# Designing a nanobody against a pyridoxamine 5'-phosphate oxidase domain protein

The target is a pyridoxamine 5'-phosphate oxidase N-terminal domain-containing protein from the bacterial candidate phyla, or possibly one domain of it.

Target sequence: MDQKVLEFLRKERVCSLTTLLKDGTPHSAAMHFSHLGSPLAFYFSADKAGSKCEDLLDGIPKKAAVVVGFSEEEWITLQMEGKIQVVSDPQAVAEIKKIHYVKNPSSKEFESDPGTIFLEFTPTWWRYTDFNINPPTIVSSKNG

Starting nanobody: EVQLVESGGGLVQAGGSLRLSCVASGIDIEYRLMAWYRQPPGNERDWVATIYDELTDYADSVKGRFTVSRDNAKNTLYLQMNSLEPEDTATYYCWDLGENIWGQGTLVTVSS

Backbone model:
């Protein structure tokens, strides 16, 4: 993944996450996120009873989309399509907590809540656009 | 094929030092979350240390004695172990979160 995209992700803490409800309705929410750069993956702390998790509790990866950067002040955006699932491996959860709570300290107050789960979003496609440059800088995931 | 291969284990006296290596192939370790775990004889695997980007974190039992690092050019993860104690005796494994893959392990024996 391009260094400028990774630098952008390190600075940003909030995204829009879109998941599908059981009836197929798109559901969007503002979420604090953390990430891995290689492979590219995104993590969210969520309440398993929340709407965004409605169709995720069977552990099967489901379609989702994520946008980072939607402020008119920065003119940089990252659009992503991919799959989201509950992280079930306790060792993986323990490691994800380390990076997630450093980046998002406010999320830690819910750590011991029995409803707290972690979600992993894996992009299958992404596009980074920086409109501060003319023509705009565009970097995308490879097809194939 | 993704592989992690640990080395550097052996017999060492208490108070001694060892450096473990984990050579990765099939992946580039830069920007990955990687960790060291250890399995004492007859026990479950215990977390030892994690490295991700500039962040390192350690189990309380090894803080100040162990240091995790990596050399991206050699595609190798390291665990520097100082002031070793008999309780550090274990098979040490490296692990990659992204692939969810373990190495074969390297045995460290600390004699009193």
């Amino acid at each position: 993944m391009d260094q400028k995209v990774l630098e952008f992700l390190r600075k940003e803490r909030v995204c829009s996450l879109t998941t599908l409800l059981k009836d197929g309705t798109p559901h969007s929410a503002a979420m604090h996120f953390s990430h891995l750069g290689s492979p590219l993956a995104f993590y969210f702390s969520a309440d398993k009873a929340g709407s965004k998790c409605e169709d995720l509790l069977d552990g099967i990866p489901k379609k989702a989309a994520v946008v980072v950067g939607f402020s008119e002040e920065e003119w940089i955006t990252l659009q992503m399509e991919g799959k989201i699932q509950v992280v079930s491996d306790p060792q993986a959860v323990a490691e994800i907590k380390k990076i997630h709570y450093v980046k998002n300290p406010s999320s830690k107050e819910f750590e011991s809540d029995p409803g707290t789960i972690f979600l992993e979003f894996t992009p299958t496609w992404w596009r980074y656009t920086d409109f501060n440059i003319n023509p705009p800088t565009i970097v995308s995931s490879k097809n194939g | 094929e993704v592989q992690l291969v640990e080395s550097g284990g052996g017999l060492v006296q208490a108070g001694g030092s060892l450096r473990l290596s984990c050579v990765a192939s099939g992946i580039d370790i830069e920007y990955r979350l990687m960790a060291w775990y250890r399995q004492p004889p007859g026990n479950e695997r215990d977390w030892v240390a994690t490295i991700y980007d500039e962040l390192t974190d350690y189990a309380d039992s090894v803080k100040g004695r162990f240091t995790v690092s990596r050399d991206n050019a050699k595609n190798t993860l390291y665990l520097q172990m100082n002031s070793l104690e008999p309780e550090d005796t274990a098979t040490y494994y490296c692990w990659d979160l992204g692939e969810n893959i373990w190495g074969q392990g390297t045995l460290v024996t600390v004699s009193s």

The site on the target combines helical residues (Q3, R10 and the stretch from Q91 to V102) with strand residues L36 and Y43 and loop residues S38, P39 and D89.

Every structure and outcome here is computed, with no experimental confirmation. Each mutant is built on the working design, the best so far, beginning with the starting nanobody.

1. Problem: Does Y31N+A35K, in CDR1, improve predicted binding over the starting design? Solution: No, predicted binding declines. Neither nanobody can be placed reliably on the target, so contacts cannot explain the difference.

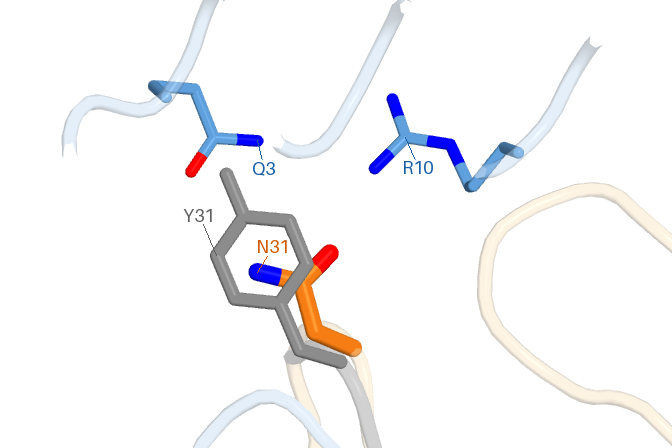
Y31N near target Q3 and R10, with the old binder overlaid on the new pose, the old side chain gray, the new one orange and target residues blue. The close-ups each come from a single predicted structure, whose polar contacts are dashed; the description keeps to bonds found in a majority of the models.

2. Problem: Would D57L, in CDR2, make the binder better? Solution: Probably, yes, by a wide margin, and it becomes the working design. The nanobody now takes a definite position, with the leucine against target K98. Aspartate might seem the natural partner for lysine, but lysine's long hydrocarbon stem can also suit a nonpolar neighbour, as it seems to here.

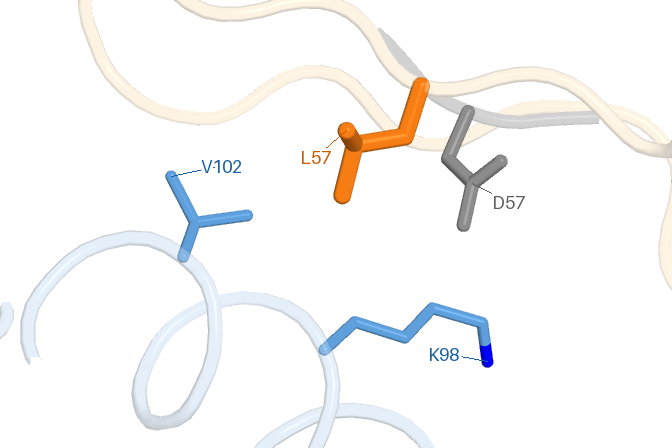
D57L with target K98 and V102.

3. Problem: How does G98R, in CDR3, alter the way the binder recognises the target? Solution: Predicted recognition worsens sharply. The glycine only grazes target P39, and with arginine the binder has no reliable placement. There may be too little room beside this loop for a long, charged side chain.

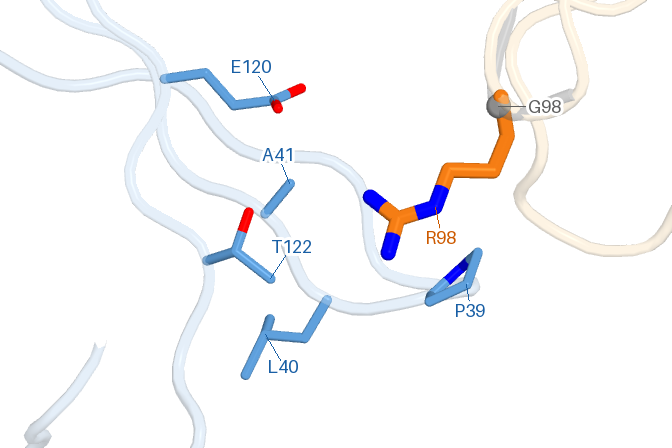
G98R with target P39, L40 and A41.

4. Problem: Does R32K, in CDR1, improve predicted binding over the working design? Solution: No, predicted binding falls steeply. Arginine rests against target S38, whereas lysine leaves the pose uncertain. Both are positive, so arginine's reach or flat guanidinium group probably matters more than charge alone.

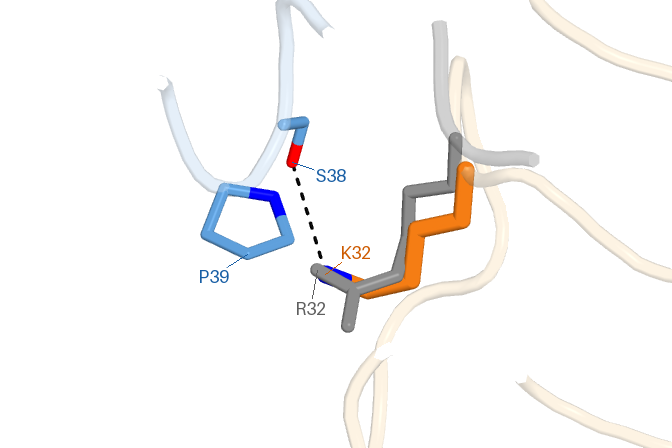
R32K with target S38 and P39.

5. Problem: Would Y31T+L97V, in CDR1 and CDR3, make the binder better? Solution: Probably not; it looks far worse. Binder Y31 hydrogen-bonds to target Q3, and binder L97 lies against target L36 and A92. The mutant has no dependable pose. Its shorter side chains may fail to reach these partners, though neither mutation can be blamed alone.

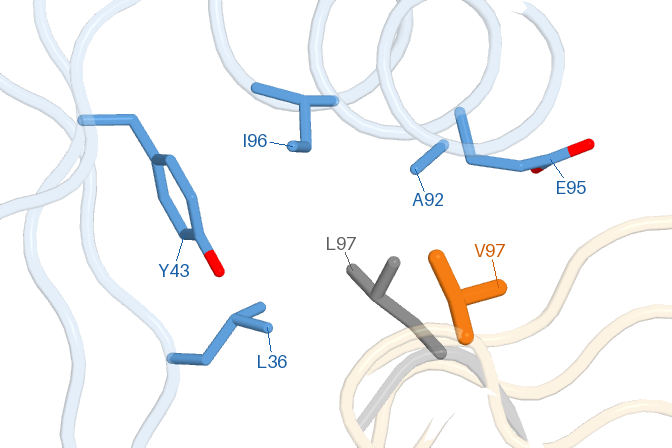
L97V with target L36, Y43 and A92.

6. Problem: How does L33F+L57G, in CDR1 and CDR2, alter recognition? Solution: Predicted recognition is much poorer. Binder L33 nestles among target L36, E95 and I99, while binder L57 meets target K98. No clear docking survives the change. Phenylalanine may crowd the first patch, glycine leaves no side chain for the second, and either could be responsible.

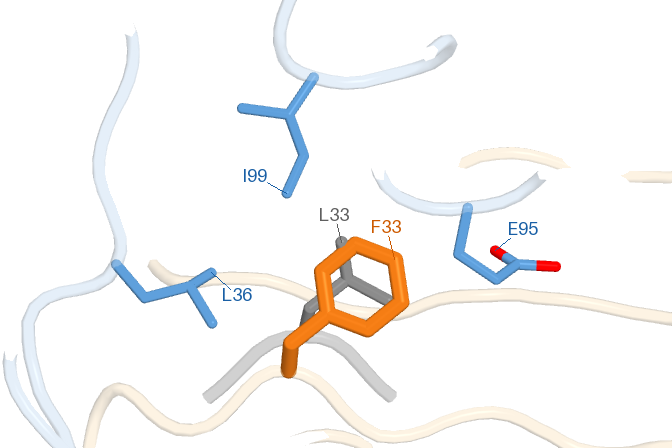
L33F with target L36, E95 and I99.

7. Problem: Is Y52D+L57Y, in CDR2, expected to improve binding? Solution: No, predicted binding declines greatly. Binder Y52 hydrogen-bonds to the backbone of target H35 and presses against H35, L36 and I99. The mutant cannot be placed with confidence. Aspartate plausibly suits that largely nonpolar patch poorly, and tyrosine may fit target K98 less well than leucine does.

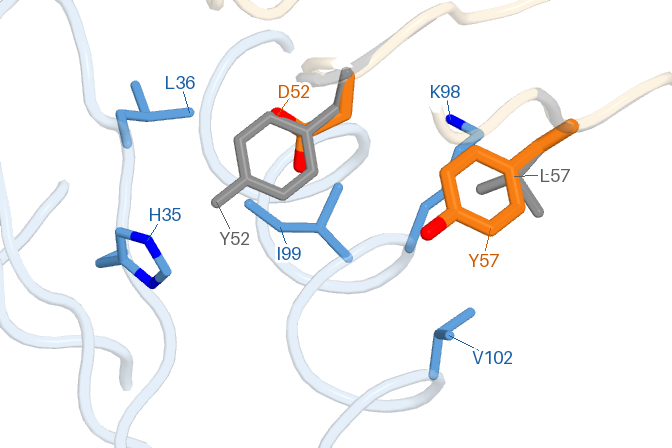
Y52D+L57Y overlaid on the earlier pose, with target H35, L36, K98 and I99.

8. Problem: Would T50I, in CDR2, make the binder better? Solution: Probably not; it looks much worse. Threonine's hydrogen bond to target E95 gives way to packing against target K98 and I99. New hydrogen bonds form to target S38 and H35, but binder L97 loses target L36 and A92. The glutamate likely needs its polar partner, and the lost CDR3 packing may add to the cost.

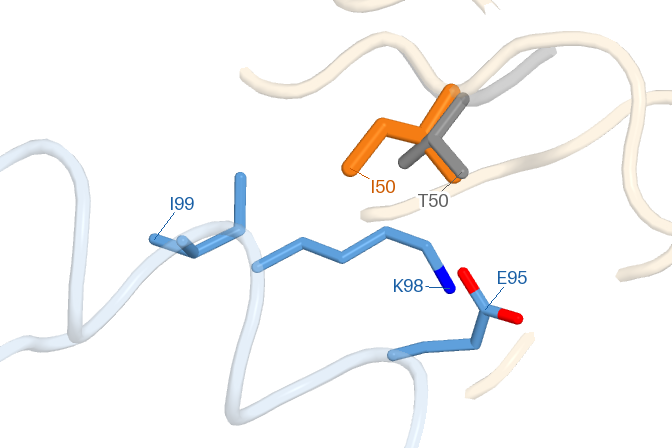
T50I with target E95, K98 and I99.

9. Problem: What does D53Y+L55Y, in CDR2, do to recognition? Solution: Predicted recognition deteriorates badly. Binder D53 forms a salt bridge with target R10. Its replacement lies against target R10 and H35 and hydrogen-bonds to the latter. Binder Y55 meets target V102 more fully than leucine does, and binder R32 gains hydrogen bonds to target S38. These additions apparently cannot repay the lost charge pair, although the mutations are not tested separately.

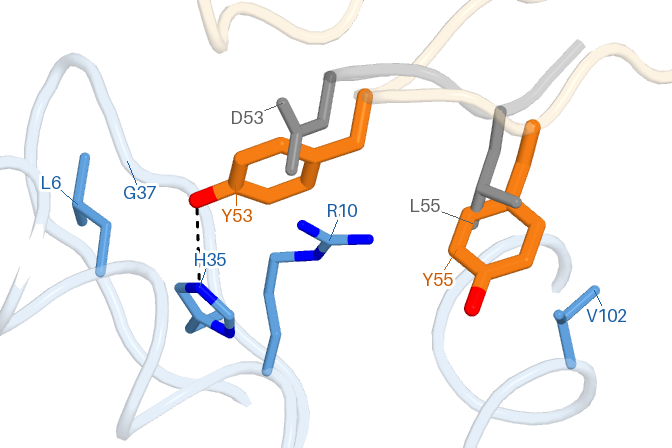
D53Y+L55Y with target R10, H35 and V102.

10. Problem: Does E99R, in CDR3, improve modelled binding? Solution: No, modelled binding declines. Neither side chain touches the target consistently, so direct contacts do not account for the cost of this charge reversal.

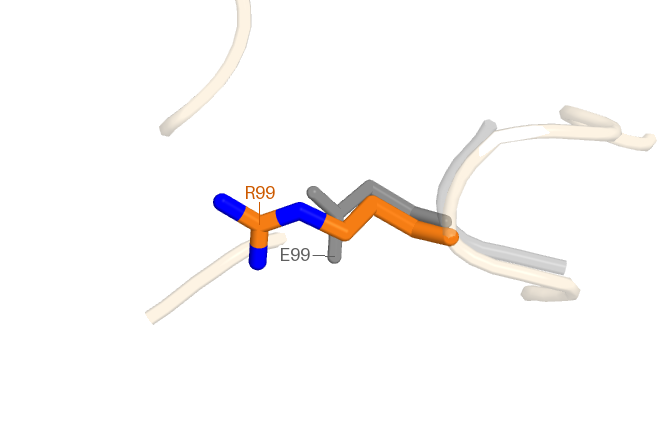
E99R, with no target residue near enough to draw.

11. Problem: Would E54I+L55F, in CDR2, make the binder better? Solution: Probably, yes, and both mutations join the working design. Binder position 54, previously without a steady partner, now packs against target R10, while position 55 shifts its glancing contact from target V102 to R10. Nonpolar cover for the arginine's stem may help, with the salt bridge from binder D53 retained, but neither mutation is isolated. The gain comes despite binder Y52 losing its hydrogen bond to the target H35 backbone and binder L97 leaving target L36.

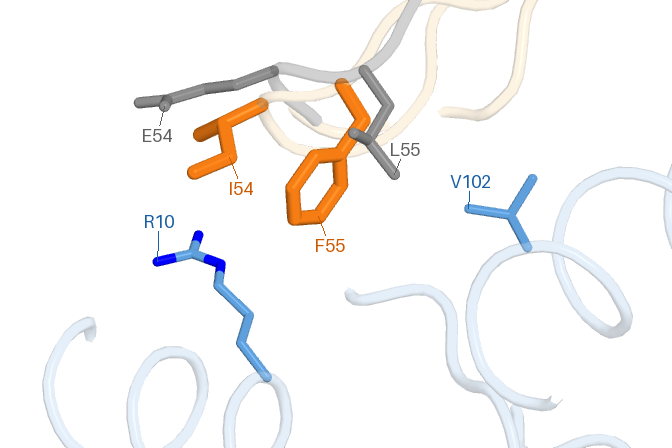
E54I+L55F with target R10 and V102.

12. Problem: How does N100K, in CDR3, alter recognition? Solution: Predicted recognition improves greatly, making this the working design. Asparagine's hydrogen bond to target D89 is replaced by lysine packing against that residue, and binder W95 gains contact with target A92. A positive charge near the aspartate is plausibly favourable, although no salt bridge is seen.

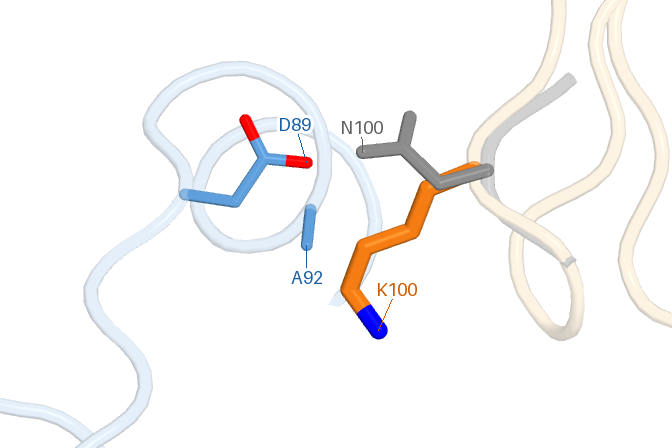
N100K with target D89 and A92.

13. Problem: Is R32Y, in CDR1, predicted to bind better than the working design? Solution: No, predicted binding drops heavily. Tyrosine keeps arginine's contact with target S38 and adds P39, while binder K100 reaches target A92. These contacts do not explain the loss, but together with R32K the result suggests a specific preference for arginine.

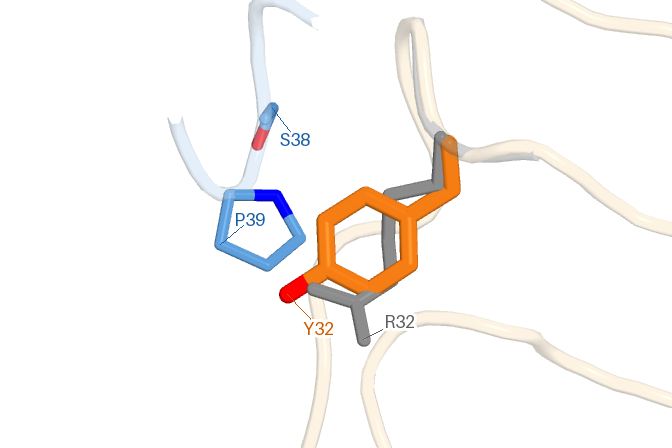
R32Y with target S38 and P39.

14. Problem: Would E30M+L97I, in CDR1 and CDR3, make the binder better? Solution: Probably not; it looks worse. Binder position 30 only brushes target S38 either way. Position 97 trades target A92 for L36 and P39, and CDR1 gains contacts with target S38 and P39. Leaving the helix may be costly, but so might removing the glutamate's charge.

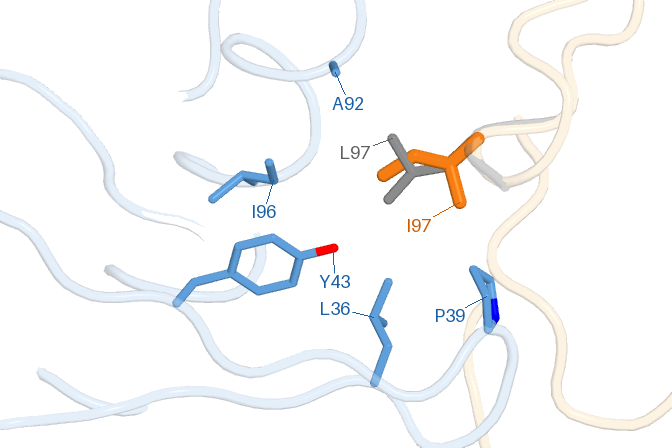
L97I with target L36, P39 and A92.

15. Problem: How does D53T+L57P, in CDR2, affect recognition? Solution: Predicted recognition worsens severely. The mutations remove the aspartate paired with target R10 and the leucine lying on target K98 and V102, and the pose becomes unreliable. Either loss could matter, and proline may also distort the backbone.

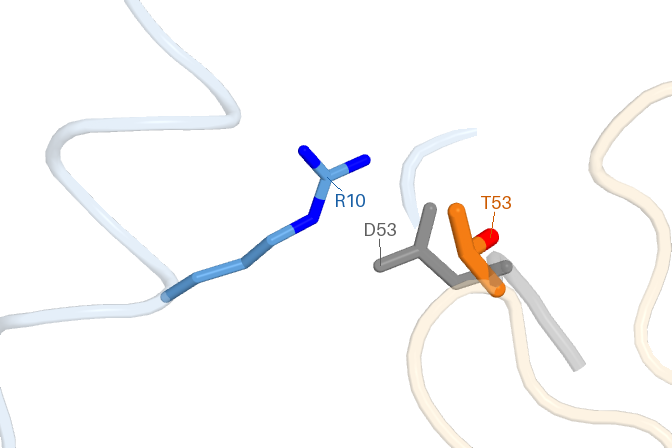
D53T overlaid on the earlier pose, with target R10.

16. Problem: Does Y31H+L33V, in CDR1, improve computed binding? Solution: No, computed binding is far weaker. Binder position 31 moves from target Q3 to L6 and G37, making backbone hydrogen bonds with G37 and S38. Valine keeps target L36 and I99 but misses E95. Some packing is gained elsewhere, yet binder Y52 loses target L36. A looser central patch is a possible cause, though either mutation could contribute.

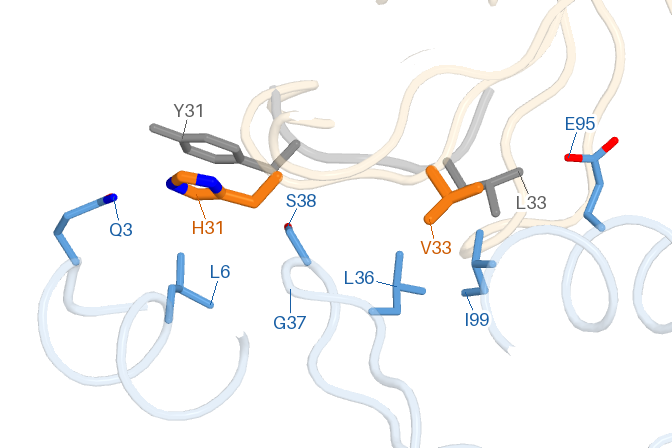
Y31H+L33V with target Q3, L36, G37, S38 and E95.

The best design overall is D57L+E54I+L55F+N100K, which is predicted to be far better than the start and has a confidently modelled interface.

Final nanobody: EVQLVESGGGLVQAGGSLRLSCVASGIDIEYRLMAWYRQPPGNERDWVATIYDIFTLYADSVKGRFTVSRDNAKNTLYLQMNSLEPEDTATYYCWDLGEKIWGQGTLVTVSS

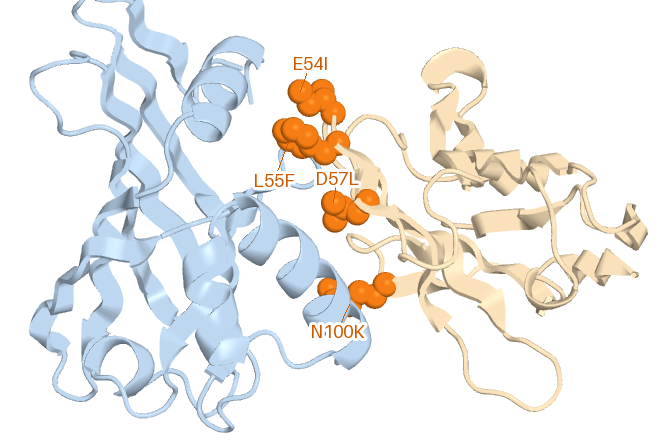
The final complex, with the target pale blue, the binder pale orange and side chains that differ from the start as orange spheres.

Along the target's Q91 to V102 helix, the predictions favour leucines and aromatic rings. Binder L57 and W47 cover target K98, binder L33 and Y52 span target L36 and I99, and binder W95, L97 and W102 gather around target Q91 and A92. Within that surface, the hydroxyl-bearing binder residues Y37 and T50 hydrogen-bond to target E95.

Around this centre, the predictions favour complementary charges: binder D53, flanked by nonpolar I54 and F55, at target R10, and binder K100 at target D89. They also prefer binder R32 at target S38 and tiny G98 near target P39.

They disfavour lysine or tyrosine at binder position 32, isoleucine at 50, and arginine at 98 or 99. Replacing binder Y31, L33, Y52, D53 or L97 also looks risky, though that evidence comes only from paired mutations. Extra contacts alone are a poor guide, since several mutants gain them and still fare worse.